The site on this DUF1064 domain-containing protein posed a mixed chemical problem: nonpolar side chains lay among acidic and basic ones, across strands, loops and a helical stretch. A nanobody had to cover the greasy parts without burying charges or backbone groups unpaired.

Target sequence: MVKREGVDRMLALGRLKTGEMNKTEAAYAERLRALQSAGEIQWHRFEGLKLRLADNTFYTPDFAVMAADGVMECHEVKGHWQDDARAKIKIAAAMYPFRFIAVKVRRKRDGGGWEVEEF

Starting nanobody (VHH): QVQLQESGGGLVQPGGSLRLSCAASGFISRIGTMSWVRQAPGEGREWVSSIDPAVGTTYYADSVKGRFTIARDNVKNTLYLLMDSLKSDDTAVYYCAKSLTENPRSRDYKYWGQGTQVTVSS

This is the structural model for those sequences.
Amino acid sequence: MVKREGVDRMLALGRLKTGEMNKTEAAYAERLRALQSAGEIQWHRFEGLKLRLADNTFYTPDFAVMAADGVMECHEVKGHWQDDARAKIKIAAAMYPFRFIAVKVRRKRDGGGWEVEEF
Amino acid sequence: QVQLQESGGGLVQPGGSLRLSCAASGFISRIGTMSWVRQAPGEGREWVSSIDPAVGTTYYADSVKGRFTIARDNVKNTLYLLMDSLKSDDTAVYYCAKSLTENPRSRDYKYWGQGTQVTVSS
């Protein structure tokens, strides 16, 4: 059985070529790391999937996540939605047998934490 | 879809104990709180207890604090409510519910179980 530390090391060694996380995405990545260490998800990868929606039209979710039940999930980290981004998620959710969610950081004055939208 | 199924209700004497279980299946985002909500006959729904499944923080209504304990088995994906020192006022249908926000004061539940009856009578 592969230890979670070994998986994290392999991800670290490969990240030199991955895209950059913004501050909010990095905060969410830390949460996913904690969930993986606790055994609540099996695996995660920043921009780990590129989904074809139509000819020459693609969507790369912020995170690919393998849930404990073996279903792939796509998590999008959003501080502010644009109509285009929500449309792509809705199209992908209709086309692929994965779970699609968007997560948003709650403002500190509202108590902080995260909230989710399911597609 | 998340599906929630409660069990463990029944008839018990005052001062007795019960353990309720809520099996969750389907999609689990680990964001949002899991809660127990009860409804006595002819009454509105009353929040009883919540747990944040990611960090494990627990919350209780004043009416049950010190008597009820909420817990989650992350491996079995099961929520529990251990009820001790039961009183007649605890008689209700108990529902398992899940919100999609980490606000512990939110009562906007997206998913509900079918409920399990708890009756406390002498």

All structures, and all statements about binding, came from computed predictions of the interface rather than from measurement. Numbering is sequential along each chain and follows no antibody scheme. Each candidate was made from, and compared with, the best design so far, called the template.

## Position 100, methionine

Changing L to M at position 100, in CDR3, was expected to reduce affinity greatly. The leucine had rested against target V116, and their backbones were hydrogen bonded. With methionine, the nanobody could not be placed reliably. Since methionine has the same backbone groups, leucine's branched shape probably helped hold that pairing together.

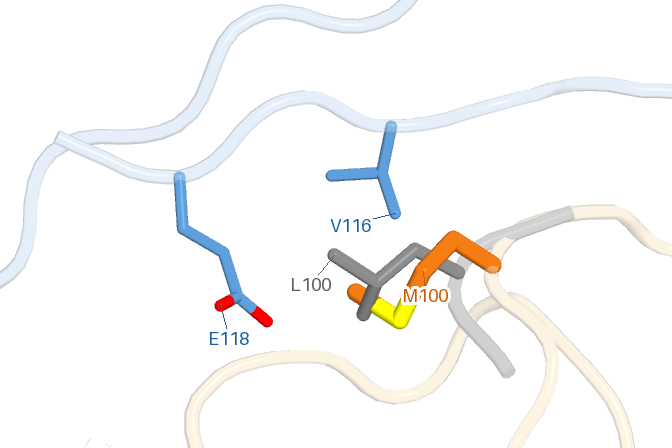
L to M at position 100, with the old side chain gray, the new one orange, and target V116 and E118 blue. These views use one predicted model apiece and draw its polar contacts as dashes; the description keeps to bonds found in a majority of the models.

## Positions 30 and 31

This CDR1 candidate combined R to Q at position 30 with I to F at position 31, and ranked far worse. Binder R30 had formed a salt bridge with target E40, touched L35 and hydrogen bonded through its backbone to target R31. Binder I31 had nestled among target Y28, V103, W114, E115 and V116. No dependable complex emerged, and either the lost charge or the bulkier ring could have been responsible.

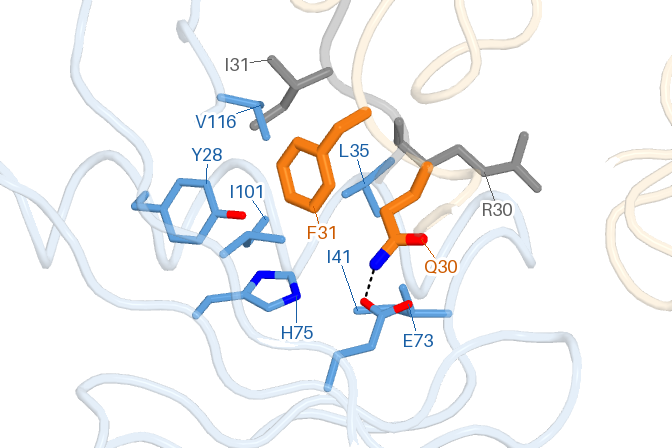
R to Q at position 30 and I to F at position 31, with target residues including Y28, L35 and V116.

## Position 27, glutamine

The predicted effect of F to Q at position 27 was negative. This CDR1 ring had lain against target E73, R99 and I101, whereas the glutamine candidate's placement was uncertain. Even charged residues have nonpolar stems, and a polar amide probably covered them, and the isoleucine, less well.

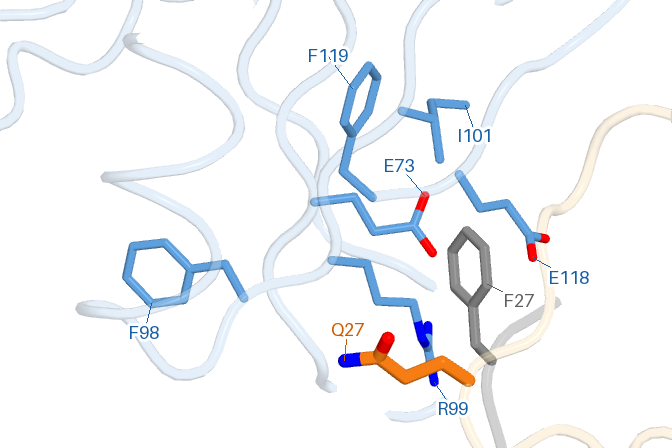
F to Q at position 27, with target residues including E73, R99 and I101.

## Position 30, aspartate

With R to D at position 30, the design ranked far worse. The arginine had reached target L35 and E40, but the aspartate's contacts could not be assigned with confidence. A short acid would plausibly lose the packing on L35 and turn attraction to E40 into repulsion.

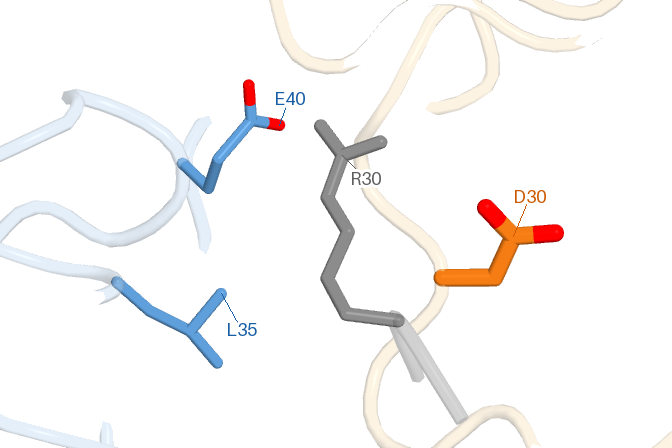
R to D at position 30, with target L35 and E40.

## Position 26, leucine

Changing G to L at position 26, in CDR1, was expected to reduce affinity. The glycine had no consistent partner on the target, and the candidate gave no reliable complex, so contacts did not explain the result. The loop may have needed a backbone conformation that glycine adopts more easily.

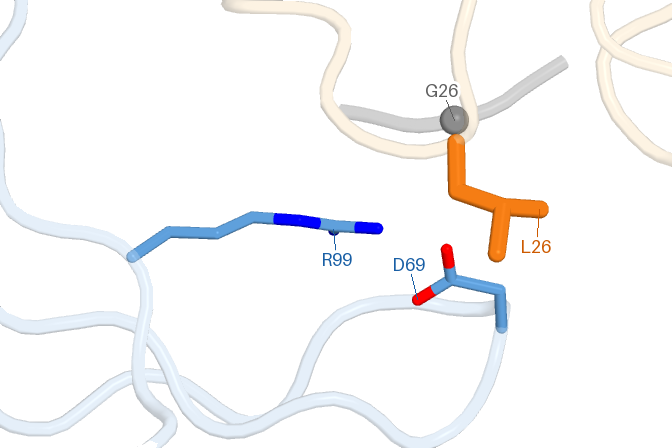
G to L at position 26, with target D69 and R99.

## Position 27, isoleucine

The candidate with F to I at position 27 ranked worse. Phenylalanine's packing on target E73, R99 and I101 gave way to an uncertain arrangement. Together with the glutamine result, this suggested that the patch preferred a broad, flat ring, and that nonpolar character alone was insufficient.

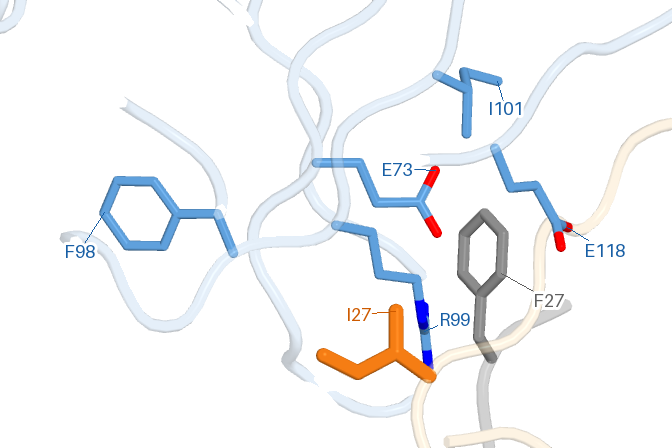
F to I at position 27, with target residues including E73, R99 and I101.

## Positions 54 and 57

In CDR2, A to G at position 54 and T to S at position 57 together had a positive predicted effect. Residue 54 only grazed target R31 before and after, and residue 57 made no lasting contact in either form. Contacts therefore did not explain the gain, and neither change could be credited alone. Each removed a methyl group, perhaps letting the loop settle more easily. Both entered the template.

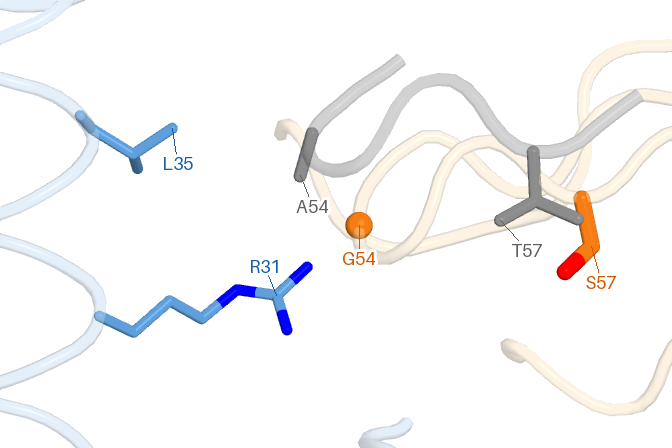
A to G at position 54 and T to S at position 57, with target R31 and L35.

## Position 103, aspartate

Changing N to D at position 103, in CDR3, was expected to enhance affinity. The asparagine had leaned on target R106; aspartate kept that contact and added a salt bridge. The gain probably came from placing a negative charge beside the arginine with almost no change in shape. D103 was carried forward.

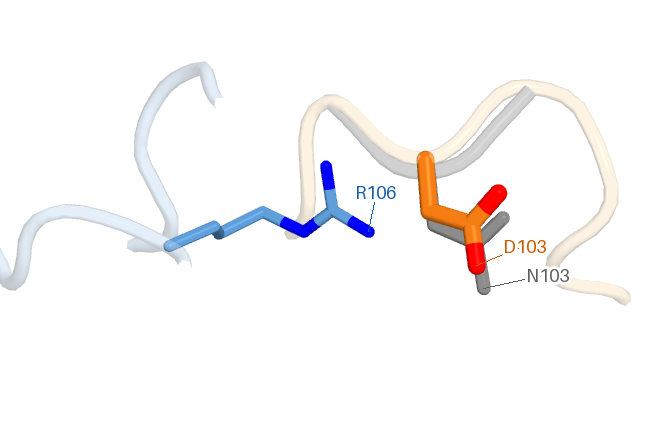
N to D at position 103, with target R106.

## Position 29, isoleucine

For S to I at position 29, the predicted effect was strongly negative. This CDR1 serine had sat against target V116 and E118, hydrogen bonding to E118 through both backbone and side chain. The candidate could not be positioned with confidence. Isoleucine lacks the hydroxyl, and may also have crowded the glutamate.

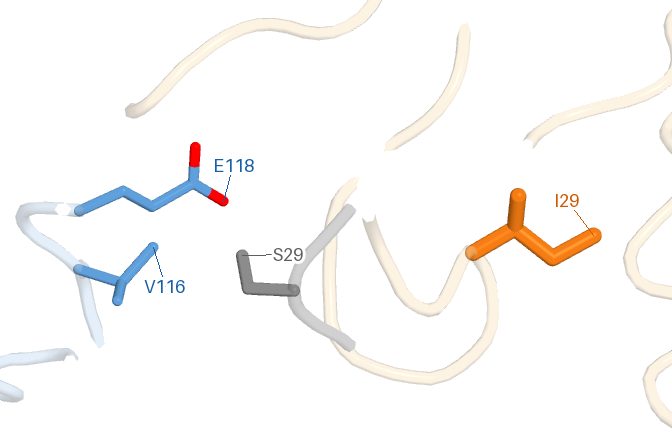
S to I at position 29, overlaid on the template's pose, with target V116 and E118.

## Position 100, lysine

A change of L to K at position 100 ranked far worse. Leucine's packing and backbone pairing with target V116 were replaced by no well-defined arrangement. Lysine's charge may have been costly beside a valine, but neutral methionine had also fared badly, which suggested that long, flexible side chains fitted poorly here.

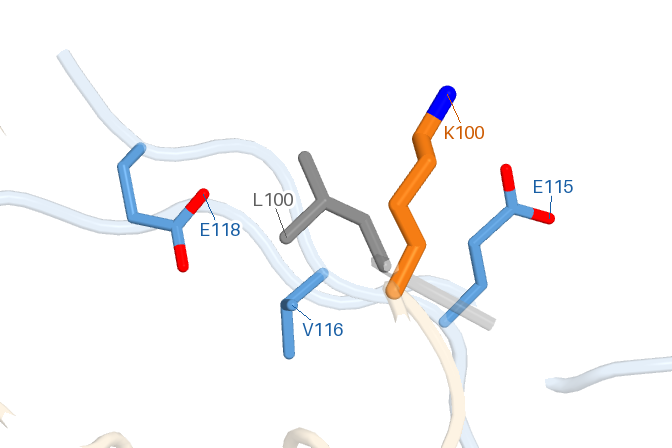
L to K at position 100, with target E115, V116 and E118.

## Position 102, tyrosine

Changing E to Y at position 102, in CDR3, was expected to reduce affinity sharply. The glutamate had formed a salt bridge with target R31 and lain against W114, hydrogen bonding to that residue's backbone through its own backbone and side chain. The tyrosine candidate had no trustworthy placement. A large neutral ring presumably could not stand in for the carboxylate.

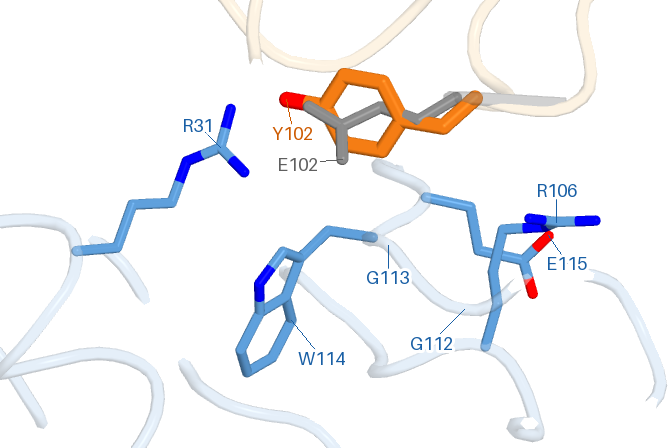
E to Y at position 102, overlaid on the template's pose, with target residues including R31 and W114.

## Positions 101 and 102

Pairing T to N at position 101 with E to W at position 102 gave a candidate that ranked far worse. Binder T101 had hydrogen bonded to target R106, while E102 had linked target R31 and W114. The new contacts were too uncertain to read. Given the tyrosine result, losing the glutamate could have been enough, although the two changes were not separated.

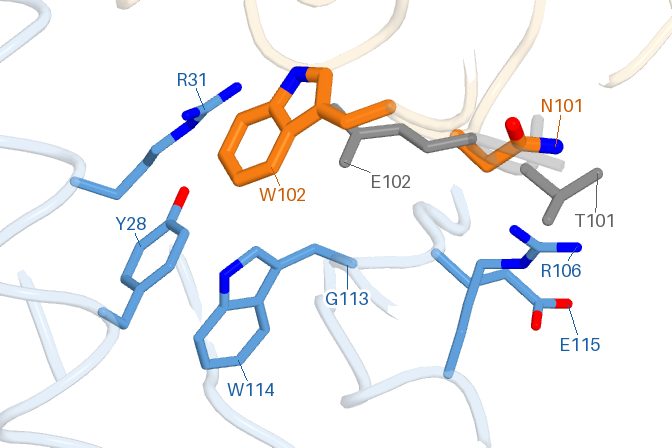
T to N at position 101 and E to W at position 102, with target residues including R31, R106 and W114.

## Position 30, asparagine

R to N at position 30 had a negative predicted effect. In this template, the arginine's contact was with target L35; asparagine instead made a backbone hydrogen bond to target R31. Elsewhere, binder F27 gained packing on target E73 and framework R72 gained a salt bridge with target E40, while binder S29 lost its packing on target E118. Every replacement tried at position 30 was shorter than arginine and lacked its positive charge, so reach, charge or both may have mattered.

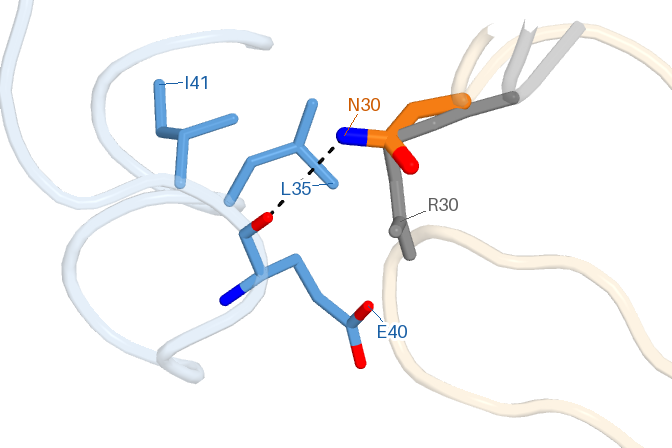
R to N at position 30, with target L35, E40 and I41.

## Position 52, isoleucine

Changing D to I at position 52, in CDR2, was expected to enhance affinity greatly. The aspartate had no stable target contact, and isoleucine merely brushed target R31, so direct contact explained little. Elsewhere, binder P53 gained a backbone hydrogen bond to target R31, and framework R72 a salt bridge with target E40. Binder S29 traded packing on target V116 for I101, and binder I31 lost contact with target E115. The change may have acted indirectly, by reseating CDR2 and its neighbours. This candidate became the template.

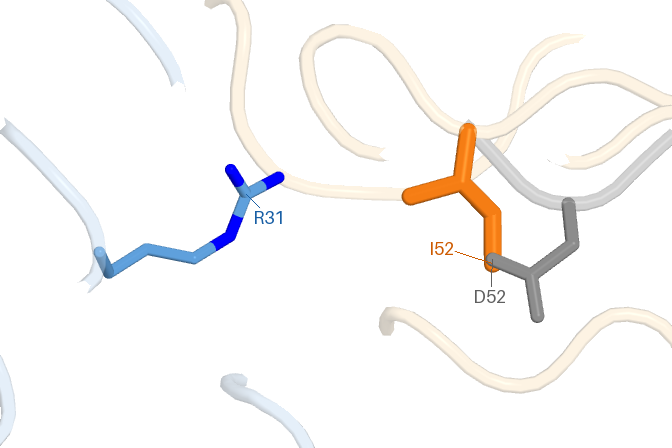
D to I at position 52, with target R31.

## Position 55, tyrosine

With V to Y at position 55, in CDR2, predicted affinity was essentially unchanged. Valine had only skimmed target R31, whereas tyrosine packed against it and hydrogen bonded to it. Binder T101 also gained packing on target R106. The costs of ordering and desolvating the larger side chain may have offset these additions, and the template kept V55.

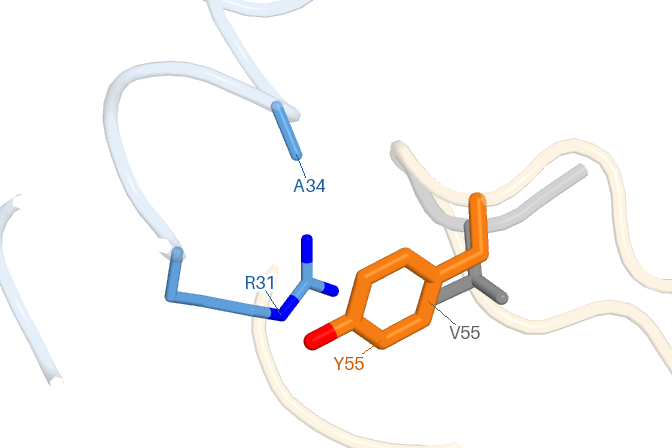
V to Y at position 55, with target R31 and A34.

## Positions 31 and 102

Together, I to Q at position 31 and E to D at position 102 ranked far worse. Binder Q31 stayed against target V116, but replaced isoleucine's packing on target Y28 with hydrogen bonds to Y28 and target R31. Binder D102 kept the contacts with target W114 and touched G113, but lost the salt bridge to target R31, probably for lack of reach. Binder T101 gained packing on target R106 as D103 lost it, and binder K98 lost its salt bridge with target E118. The new hydrogen bonds apparently did not repay these losses, though neither change could be blamed alone.

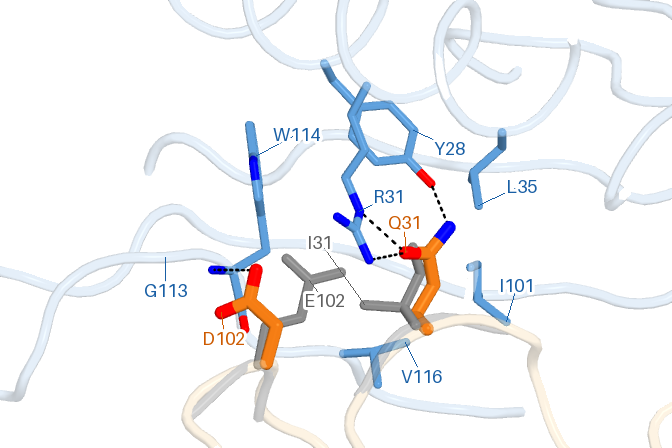
I to Q at position 31 and E to D at position 102, with target residues including Y28, R31, W114 and V116.

## The best design and the target's preferences

The best design carried D to I at position 52, A to G at position 54, T to S at position 57 and N to D at position 103. It ranked far better than the start, and its interface was predicted with confidence.

Final sequence: QVQLQESGGGLVQPGGSLRLSCAASGFISRIGTMSWVRQAPGEGREWVSSIIPGVGSTYYADSVKGRFTIARDNVKNTLYLLMDSLKSDDTAVYYCAKSLTEDPRSRDYKYWGQGTQVTVSS

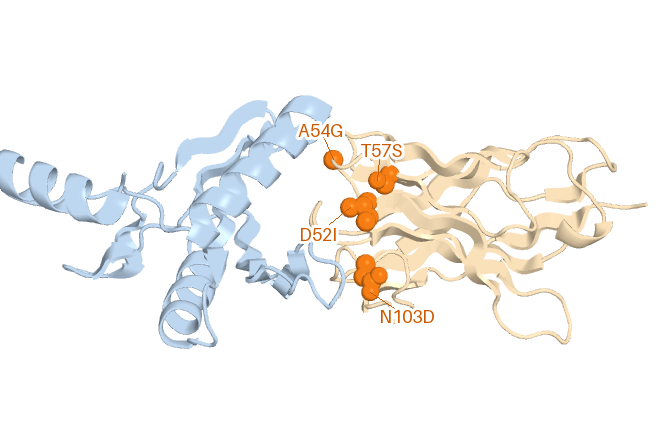
The whole final complex, with the target pale blue, the binder pale orange and the side chains that differ from the start as orange spheres.

In CDR1, the predictions favored an aromatic ring at position 27 over target E73, R99 and I101, and a small hydrogen bond donor at 29 for target E118. They also favored a long, basic side chain at 30 near target L35 and E40. Isoleucine at 31 appeared to suit target Y28 and V116, although it was never changed alone.

In CDR3, they favored leucine at 100 against target V116, glutamate at 102 spanning target R31 and W114, and aspartate at 103 beside target R106. Binder K98 and Y111 at target E118, and framework R72 and N74 around target E40, supported the modelled interface but were not varied.

CDR2 offered room for improvement with little direct contact: the predictions preferred isoleucine to an acid at 52, and the smaller pair at 54 and 57. They argued against added bulk at 26 or 29, long flexible chains at 100, an acid at 30 and aromatic rings at 102.